A protein surface that mixes exposed aromatic rings with charged side chains poses a double problem: a binder must cover the greasy parts while giving nearby charges a partner or access to water. Here the surface is formed by helices and loops of a glyoxalase family protein from Pediococcus, and the binder is a nanobody. None of these nanobodies was made or assayed; structures and binding effects alike are predictions.

Target sequence: MNIREIDHITLTVADVARSERFYHEVFDMPILTDAPYPGVRAGKQRIYFTTKETQPAIAPAQPTSGSIALSLVAKNPMNEIVNHLKSYFVEIVDEPKQRQGTHGKVQSLLIKDPDGNVVEVANY

Starting nanobody: EVQLVESGGGLVQPGGSLTLSCAASGFTVSNYNMAWYRQAPGKKRELVAGIFIDGSPFYMDSVKGRFTISRDNAKNSVYLQMNSLRAEDTAVYYCAAREQYDIDYSYWGQGTLVTVSS

Folding the sequences together gives this model.
């Protein structure tokens, strides 16, 4: 078996519209229009949103909001990332510093999304 | 009834100072991110400064170093200290409140006019 890439992930959130708007406005992720589930496009991948109430018949064992951590790669320099996040009142919970990314050293910071998921925003 | 009421606007000479106040009623500012916006005639409304729930401030580049935002949760109020005023600061100034992680502002004030003119 040869797995090439993650196709999508699904987050359990308190409010789908709120999460769509957060990821769209803060990260410039287009809201999906012709997809089987609500969500946003993250580069070549999709992030779908469900609630505890809208889980499919076959669902994660514990569909819990705020339970994930993810890392996003931005093309912007870190100072632009910081200023943009602040203008949307996104609190930076861990300040920019050098970290090890999947493809080498990055500058990155940590935030929380509306459900308390940890989001790293990284620039190589 | 929920209200945000701005005050402290007026006519001031270039280089002068003004303090704007924003008093809230019908809700508790301590649970909200608070911002000041301004709108000059014929221009879009623009963000000037914000203050997080935890009291951390931020400023747009056009006012950084000249303006100071603060909050007083005990008085249910937010302030904008404006120093070294310039003609380009002439605008109607609005106070606004938004919940943490909301993109939309829940409440807006009616505005207070600041005119910077010789």
């Amino acid at each position: 078996m040869n797995i090439r890439e993650i196709d999508h992930i699904t987050l359990t959130v308190a409010d789908v519209a709120r999460s769509e708007r957060f990821y769209h406005e803060v990260f410039d992720m287009p809201i999906l229009t012709d997809a089987p589930y609500p969500g946003v496009r993250a580069g070549k991948q999709r992030i779908y949103f469900t609630t505890k109430e809208t889980q499919p018949a076959i669902a994660p064992a514990q569909p819990t909001s705020g339970s994930i951590a993810l890392s996003l790669v931005a093309k912007n320099p870190m100072n632009e990332i910081v200023n943009h996040l602040k203008s949307y009142f996104v609190e930076i919970v861990d300040e920019p510093k050098q970290r090890q990314g999947t493809h080498g050293k990055v500058q990155s910071l940590l935030i929380k999304d509306p459900d308390g998921n940890v989001v790293e925003v990284a620039n190589y | 009834e929920v209200q945000l009421v701005e005050s402290g606007g007026g006519l001031v000479q270039p280089g002068g100072s003004l303090t704007l106040s924003c008093a809230a009623s019908g809700f508790t500012v301590s649970n909200y991110n608070m911002a000041w916006y301004r709108q000059a005639p014929g221009k879009k409304r623009e963000l000037v400064a914000g203050i997080f729930i935890d009291g951390s401030p931020f400023y747009m580049d056009s006012v950084k170093g000249r303006f100071t935002i603060s909050r007083d949760n005990a008085k249910n109020s937010v302030y904008l200290q404006m120093n070294s005023l310039r003609a380009e600061d002439t605008a109607v100034y609005y106070c606004a409140a938004r919940e943490q992680y909301d993109i939309d502002y829940s409440y807006w004030g009616q505005g207070t006019l600041v005119t910077v003119s010789s």

Numbering runs sequentially along each chain, not by an antibody scheme. Every edit is made in the nanobody, on the running best, which at first is the starting design.

The first design carries p.Gly50Ala in CDR2, where glycine only grazes the target's Phe89. The edit is predicted to weaken binding greatly. No reliable bound structure emerges, so the cause is uncertain, but there may be no room for even a methyl group this near the ring.

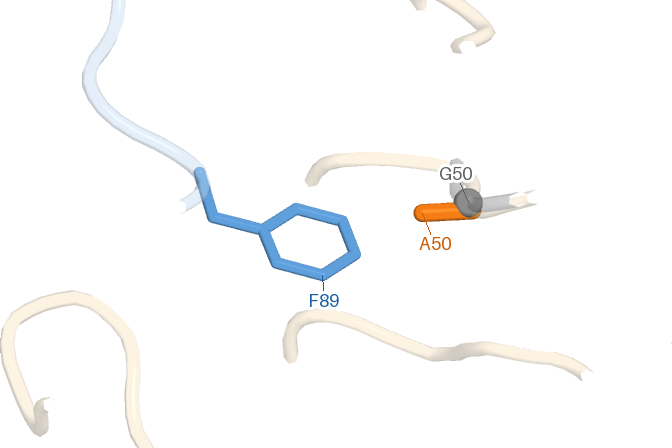
The p.Gly50Ala variant laid onto the earlier pose near target Phe89, with the old residue gray, the new one orange and the target blue. Dashes in these pictures mark polar contacts in a single prediction; the text follows the consensus of the predictions, so the two can differ.

In p.Asn31Asp + p.Asp104Glu, the CDR1 asparagine being replaced has no lasting contact, while the CDR3 aspartate forms a salt bridge with target Arg21. The calculation strongly disfavors the pair and cannot place the nanobody with confidence. Glutamate keeps the charge but may carry it too far out, although the added acid at position 31 could also be responsible.

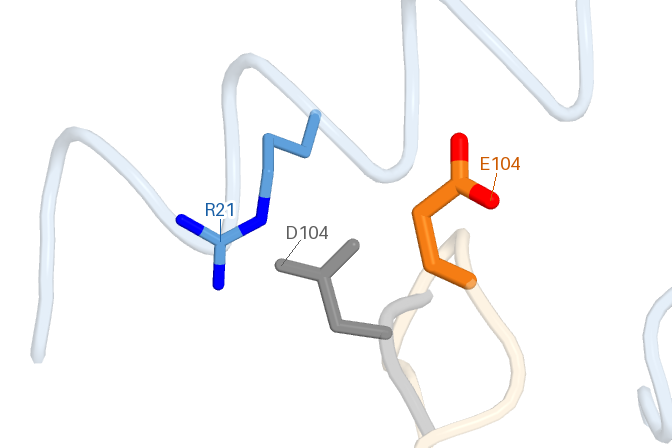
The p.Asp104Glu edit beside target Arg21.

Next comes p.Ala35Gln + p.Ile51Arg. Ala35 in CDR1 rests against target Phe89, which Ile51 in CDR2 hardly reaches. Predicted binding is sharply diminished, and the complex is poorly defined. Larger polar side chains may crowd the ring's surroundings, but the two effects cannot be separated.

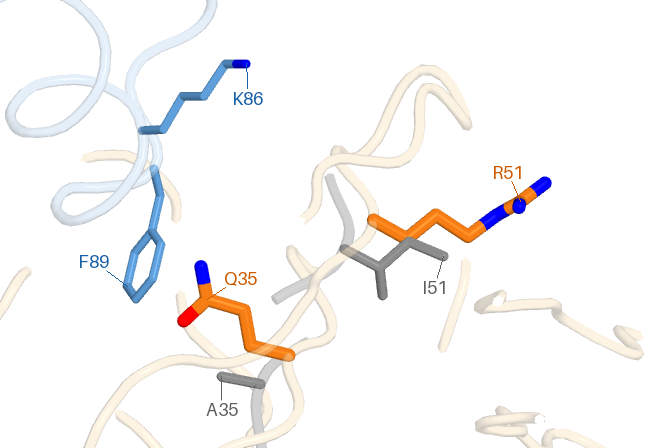
The p.Ala35Gln + p.Ile51Arg edits with target Lys86 and Phe89.

The design p.Asp54Glu + p.Ile103Gln alters a CDR2 acid lying near the target's like-charged Glu91 and a CDR3 isoleucine lying against target Arg21, Phe22 and Glu25. It is disfavored by the calculation. With no dependable structure to inspect, one reading is that the repulsion persists while glutamine sacrifices hydrophobic packing.

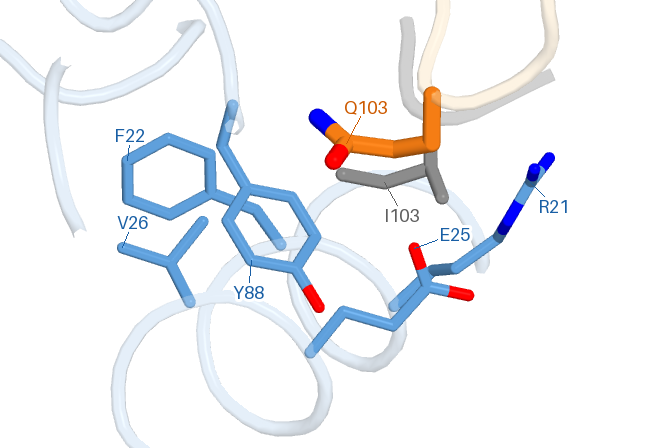
The p.Ile103Gln edit among target Arg21, Phe22, Glu25, Val26 and Tyr88.

With p.Asn33Phe, an aromatic ring replaces a CDR1 asparagine that touches target Phe89. This is predicted to weaken binding substantially, and no convincing pose remains. Two rings can pack well together, but this position probably lacks the space. The starting design is still the running best.

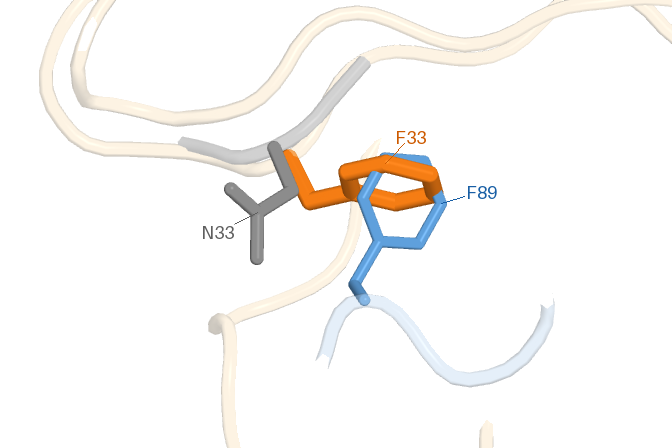
The p.Asn33Phe variant overlaid on the earlier pose at target Phe89.

Three edits come together in p.Phe58Trp + p.Tyr101Phe + p.Asp102Gln. Phe58 in CDR2 covers target Lys86, Ser87 and Phe89; in CDR3, Tyr101 meets target Lys112 and Pro114, and Asp102 skims target Arg18. The combination is predicted to strengthen binding and becomes the running best.

Trp58 lies against target Lys86 and Ser87 and hydrogen-bonds to the Lys86 backbone. Phe101 contacts target Val93 and Lys112, while Gln102 hydrogen-bonds to target Arg18 and the Pro114 backbone. Elsewhere, the binder's Asp54 is no longer close to target Glu91, though its Arg98 loses a hydrogen bond to the target's Tyr88 backbone and its Ile103 leaves target Arg21. The new hydrogen bonds plausibly help, but no single edit can take the credit.

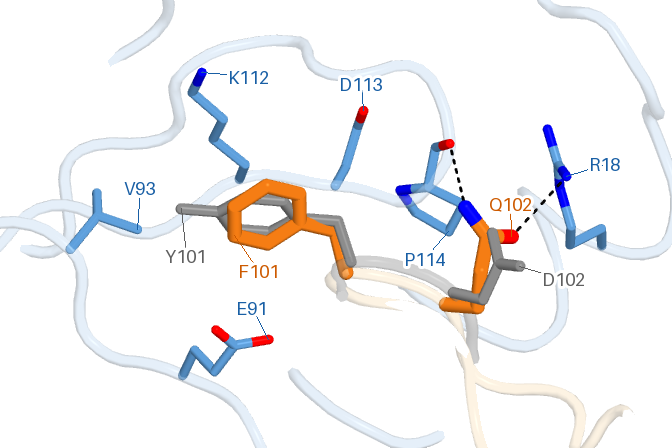
The p.Tyr101Phe + p.Asp102Gln edits near target Arg18, Val93, Lys112 and Pro114, with the old binder laid onto the new pose.

On this background, p.Ile51Val + p.Arg98Tyr changes two neighbors of target Phe89. Ile51 brushes it, whereas Arg98 in CDR3 presses against it and hydrogen-bonds to its backbone. The design is heavily disfavored by the calculation, with no trustworthy binding mode. A rigid tyrosine probably cannot copy arginine's flexible stem and hydrogen-bonding tip, though the smaller valine may contribute.

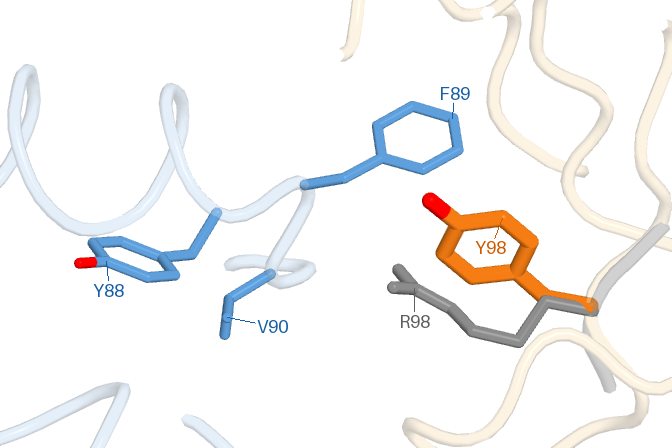
The p.Arg98Tyr edit laid onto the earlier pose beside target Tyr88, Phe89 and Val90.

The pair p.Phe52Lys + p.Ile103Trp replaces a CDR2 ring spanning target Phe89, Val90 and Glu91, along with the isoleucine now touching target Phe22 and Glu25. It is predicted to diminish binding severely, and the modelled placement is unreliable. Lysine could in principle pair with Glu91, but lost ring packing, the bulk of tryptophan, or both may outweigh that attraction.

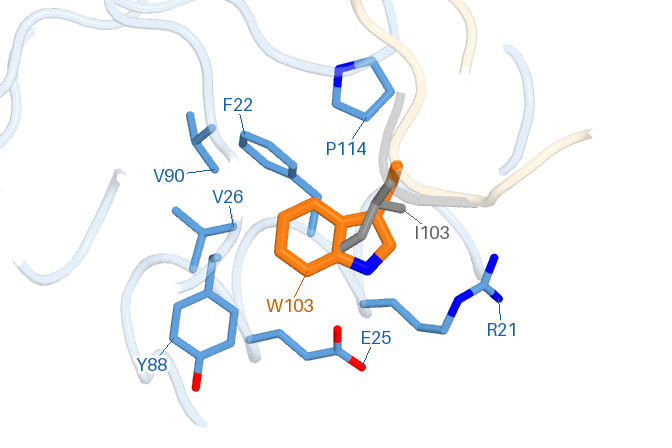
The p.Ile103Trp edit on the earlier pose, near target Arg21, Phe22, Glu25 and Tyr88.

The single edit p.Trp58Leu removes the indole that contacts target Lys86 and Ser87 and bonds to the Lys86 backbone. The calculation favors it, and it is carried forward. Leu58 settles against target Lys86 and Phe89. The binder's Met60 now reaches target Ser87 and its Arg98 regains the bond to the Tyr88 backbone, although its Lys64 approaches the like-charged Lys86. A compact hydrophobic side chain may let the surfaces fit better, which can be worth more than a hydrogen bond.

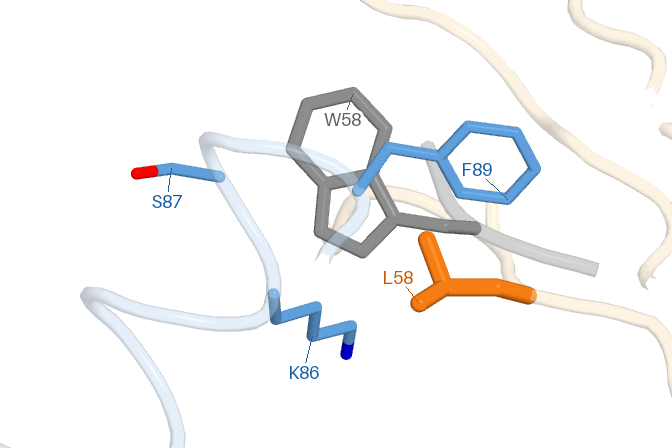
The p.Trp58Leu edit with target Lys86, Ser87 and Phe89.

All of p.Arg98Met + p.Ile103Met + p.Tyr105Phe falls in CDR3. Arg98 lies on target Phe89 and bonds to the backbone there and at Tyr88, Ile103 touches target Phe22 and Tyr88, and Tyr105 scarcely meets Phe89. Binding is predicted to weaken greatly. Met103 contacts target Arg21 and Phe22, and Phe105 reaches Phe89, but Met98 all but loses that ring. Methionine's side chain cannot donate arginine's hydrogen bonds, a likely cause that this design does not isolate.

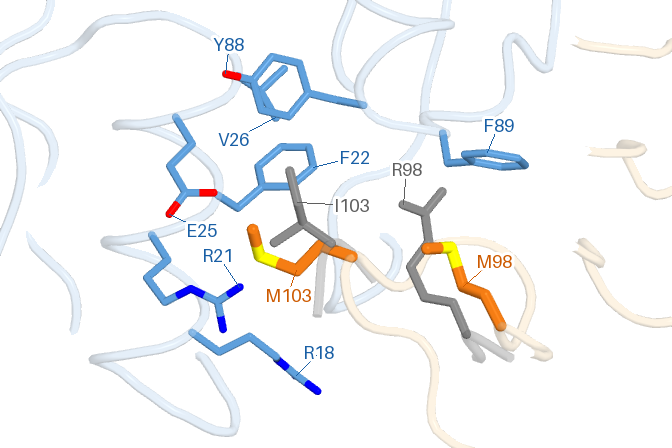
The p.Arg98Met + p.Ile103Met edits with target Arg21, Phe22, Tyr88 and Phe89.

With p.Phe101Tyr, a hydroxyl returns to the ring that sits against target Val93 and Lys112. Predicted binding is essentially unchanged, so the running best keeps phenylalanine. Tyr101 holds on to Lys112 but not Val93, suggesting that neither the hydroxyl nor the valine contact matters much.

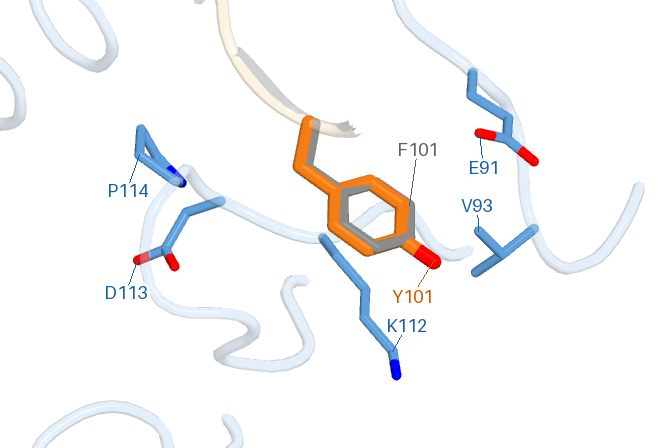
The p.Phe101Tyr edit near target Val93, Lys112 and Pro114.

In p.Phe52His, a smaller, more polar ring replaces the one lying across target Phe89, Val90 and Glu91. The calculation strongly disfavors this design and finds no secure pose. Because the edit stands alone, it points to position 52 more directly than the lysine design does: this stretch of target seems to need a broad hydrophobic face.

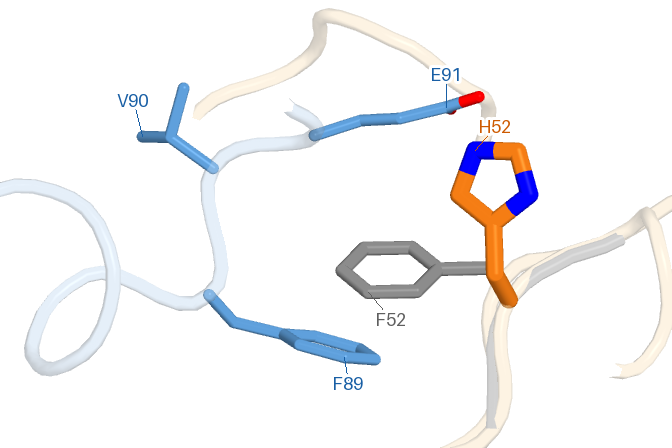
The p.Phe52His variant superposed on the earlier pose at target Phe89, Val90 and Glu91.

The edit p.Gln102Tyr exchanges a glutamine that touches target Pro114 and hydrogen-bonds to its backbone. It is predicted to diminish binding sharply, leaving the bound arrangement uncertain. Aromatic rings often stack well on proline, but here tyrosine may be too bulky, or unable to reproduce the amide's bonding geometry.

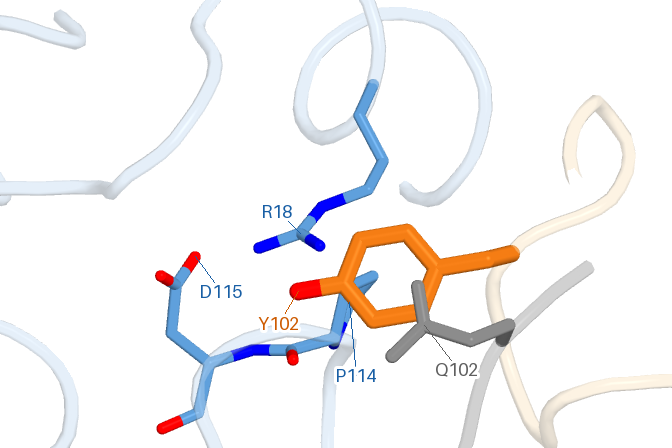
The p.Gln102Tyr variant laid onto the earlier pose by target Arg18, Pro114 and Asp115.

Next, p.Asp54Ser + p.Tyr105Phe changes the aspartate, which in the running best again lies near target Glu91, and the tyrosine at the fringe of target Phe89. The pair is predicted to boost binding and becomes the running best.

Ser54 hydrogen-bonds to Glu91, and Phe105 closes against Phe89. The binder's Phe101 backbone also bonds to target Arg18, and its Ile103 gains contact with target Arg18 and Arg21. In exchange, hydrogen bonds from binder Arg98 to target Tyr88 and from binder Gln100 to target Glu91 disappear, as does Phe101's contact with target Val93. Relief of charge repulsion and better ring packing are both plausible contributors.

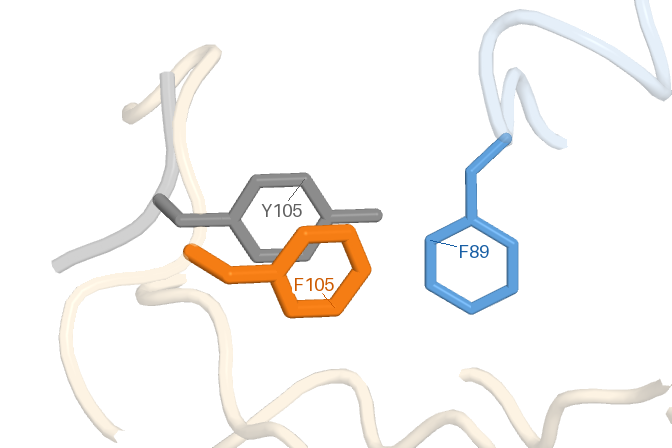
The p.Tyr105Phe edit beside target Phe89.

The design p.Asn33Asp + p.Phe101Tyr alters the asparagine against target Phe89 and the residue whose backbone bonds to target Arg18. The calculation shows no real preference, and neither edit is kept. Asp33 still touches Phe89, while Tyr101 lies against target Pro114 and Gly116. Set beside the phenylalanine result, this suggests that size matters more than charge at position 33.

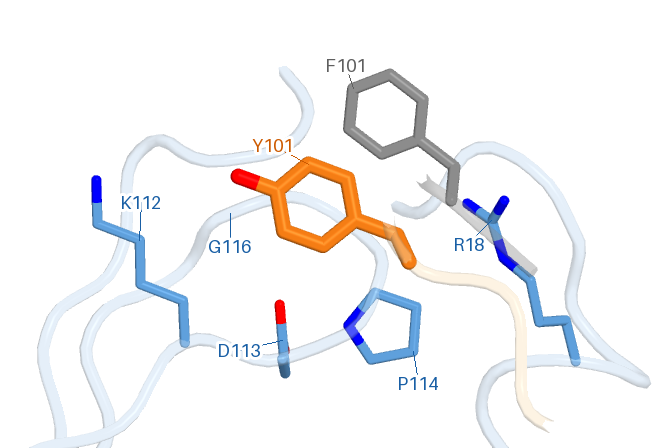
The p.Phe101Tyr edit with target Arg18, Pro114 and Gly116.

In p.Ser56Thr + p.Arg98Lys + p.Phe105Arg, the CDR2 serine has only a glancing contact with target Glu91, while Arg98 and Phe105 both touch target Phe89, the arginine also bonding to its backbone. Binding is predicted to weaken markedly. Thr56 gains a hydrogen bond to Glu91, but Lys98 keeps only the packing and Arg105 finds no stable partner. Positive charge alone may not suffice at position 98, though losing the ring at 105 could matter as much.

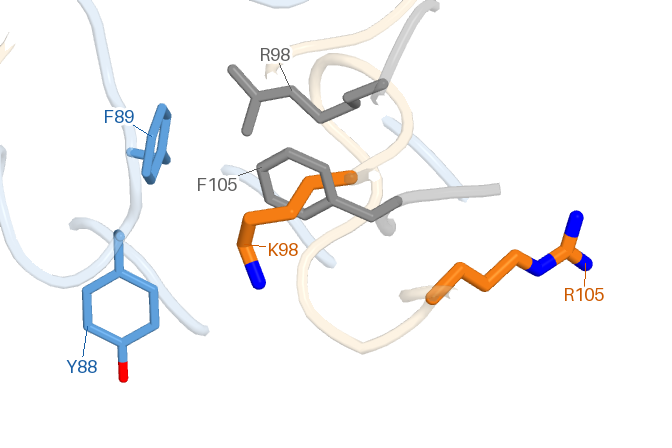
The p.Arg98Lys + p.Phe105Arg edits with target Tyr88 and Phe89.

The best design overall differs from the start by p.Asp54Ser + p.Phe58Leu + p.Tyr101Phe + p.Asp102Gln + p.Tyr105Phe. The calculation favors it over the start by a wide margin and models its interface with confidence.

Its sequence: EVQLVESGGGLVQPGGSLTLSCAASGFTVSNYNMAWYRQAPGKKRELVAGIFISGSPLYMDSVKGRFTISRDNAKNSVYLQMNSLRAEDTAVYYCAAREQFQIDFSYWGQGTLVTVSS

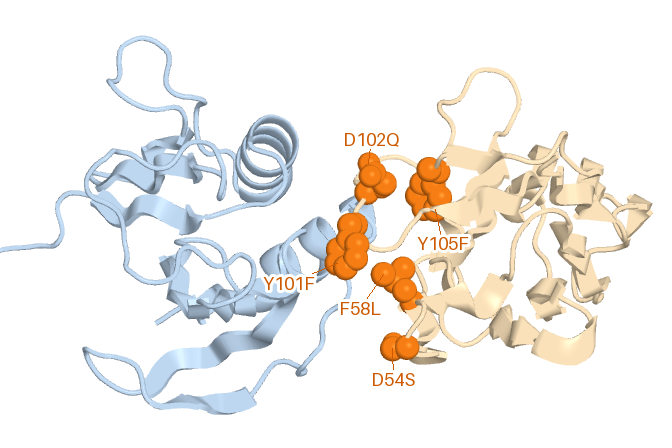
The whole final complex, with the target pale blue, the nanobody pale orange and side chains that differ from the start shown as orange spheres.

Against this target, the predictions favor a binder that closely surrounds Phe89, here using nanobody residues Asn33, Ala35, Leu47, Phe52, Leu58, Arg98 and Phe105. They favor glycine at 50, compact side chains at 33 and probably 35, phenylalanine at 52, and leucine over tryptophan at 58. On the evidence of combined edits, they also favor phenylalanine at 105 and an arginine at 98 that can hydrogen-bond to the target's backbone.

Around that center, the preferred nanobody offers a neutral Ser54 to target Glu91, Asp61 to target Lys86 and Asp104 to target Arg21, with Ile103 against target Arg18, Arg21 and Phe22. Its position 101 accepts phenylalanine or tyrosine, while 102 fares much better with glutamine than with tyrosine. The predictions argue against adding bulk at the small positions around Phe89, making the hydrophobic contacts polar, and giving up the backbone bonding of Arg98.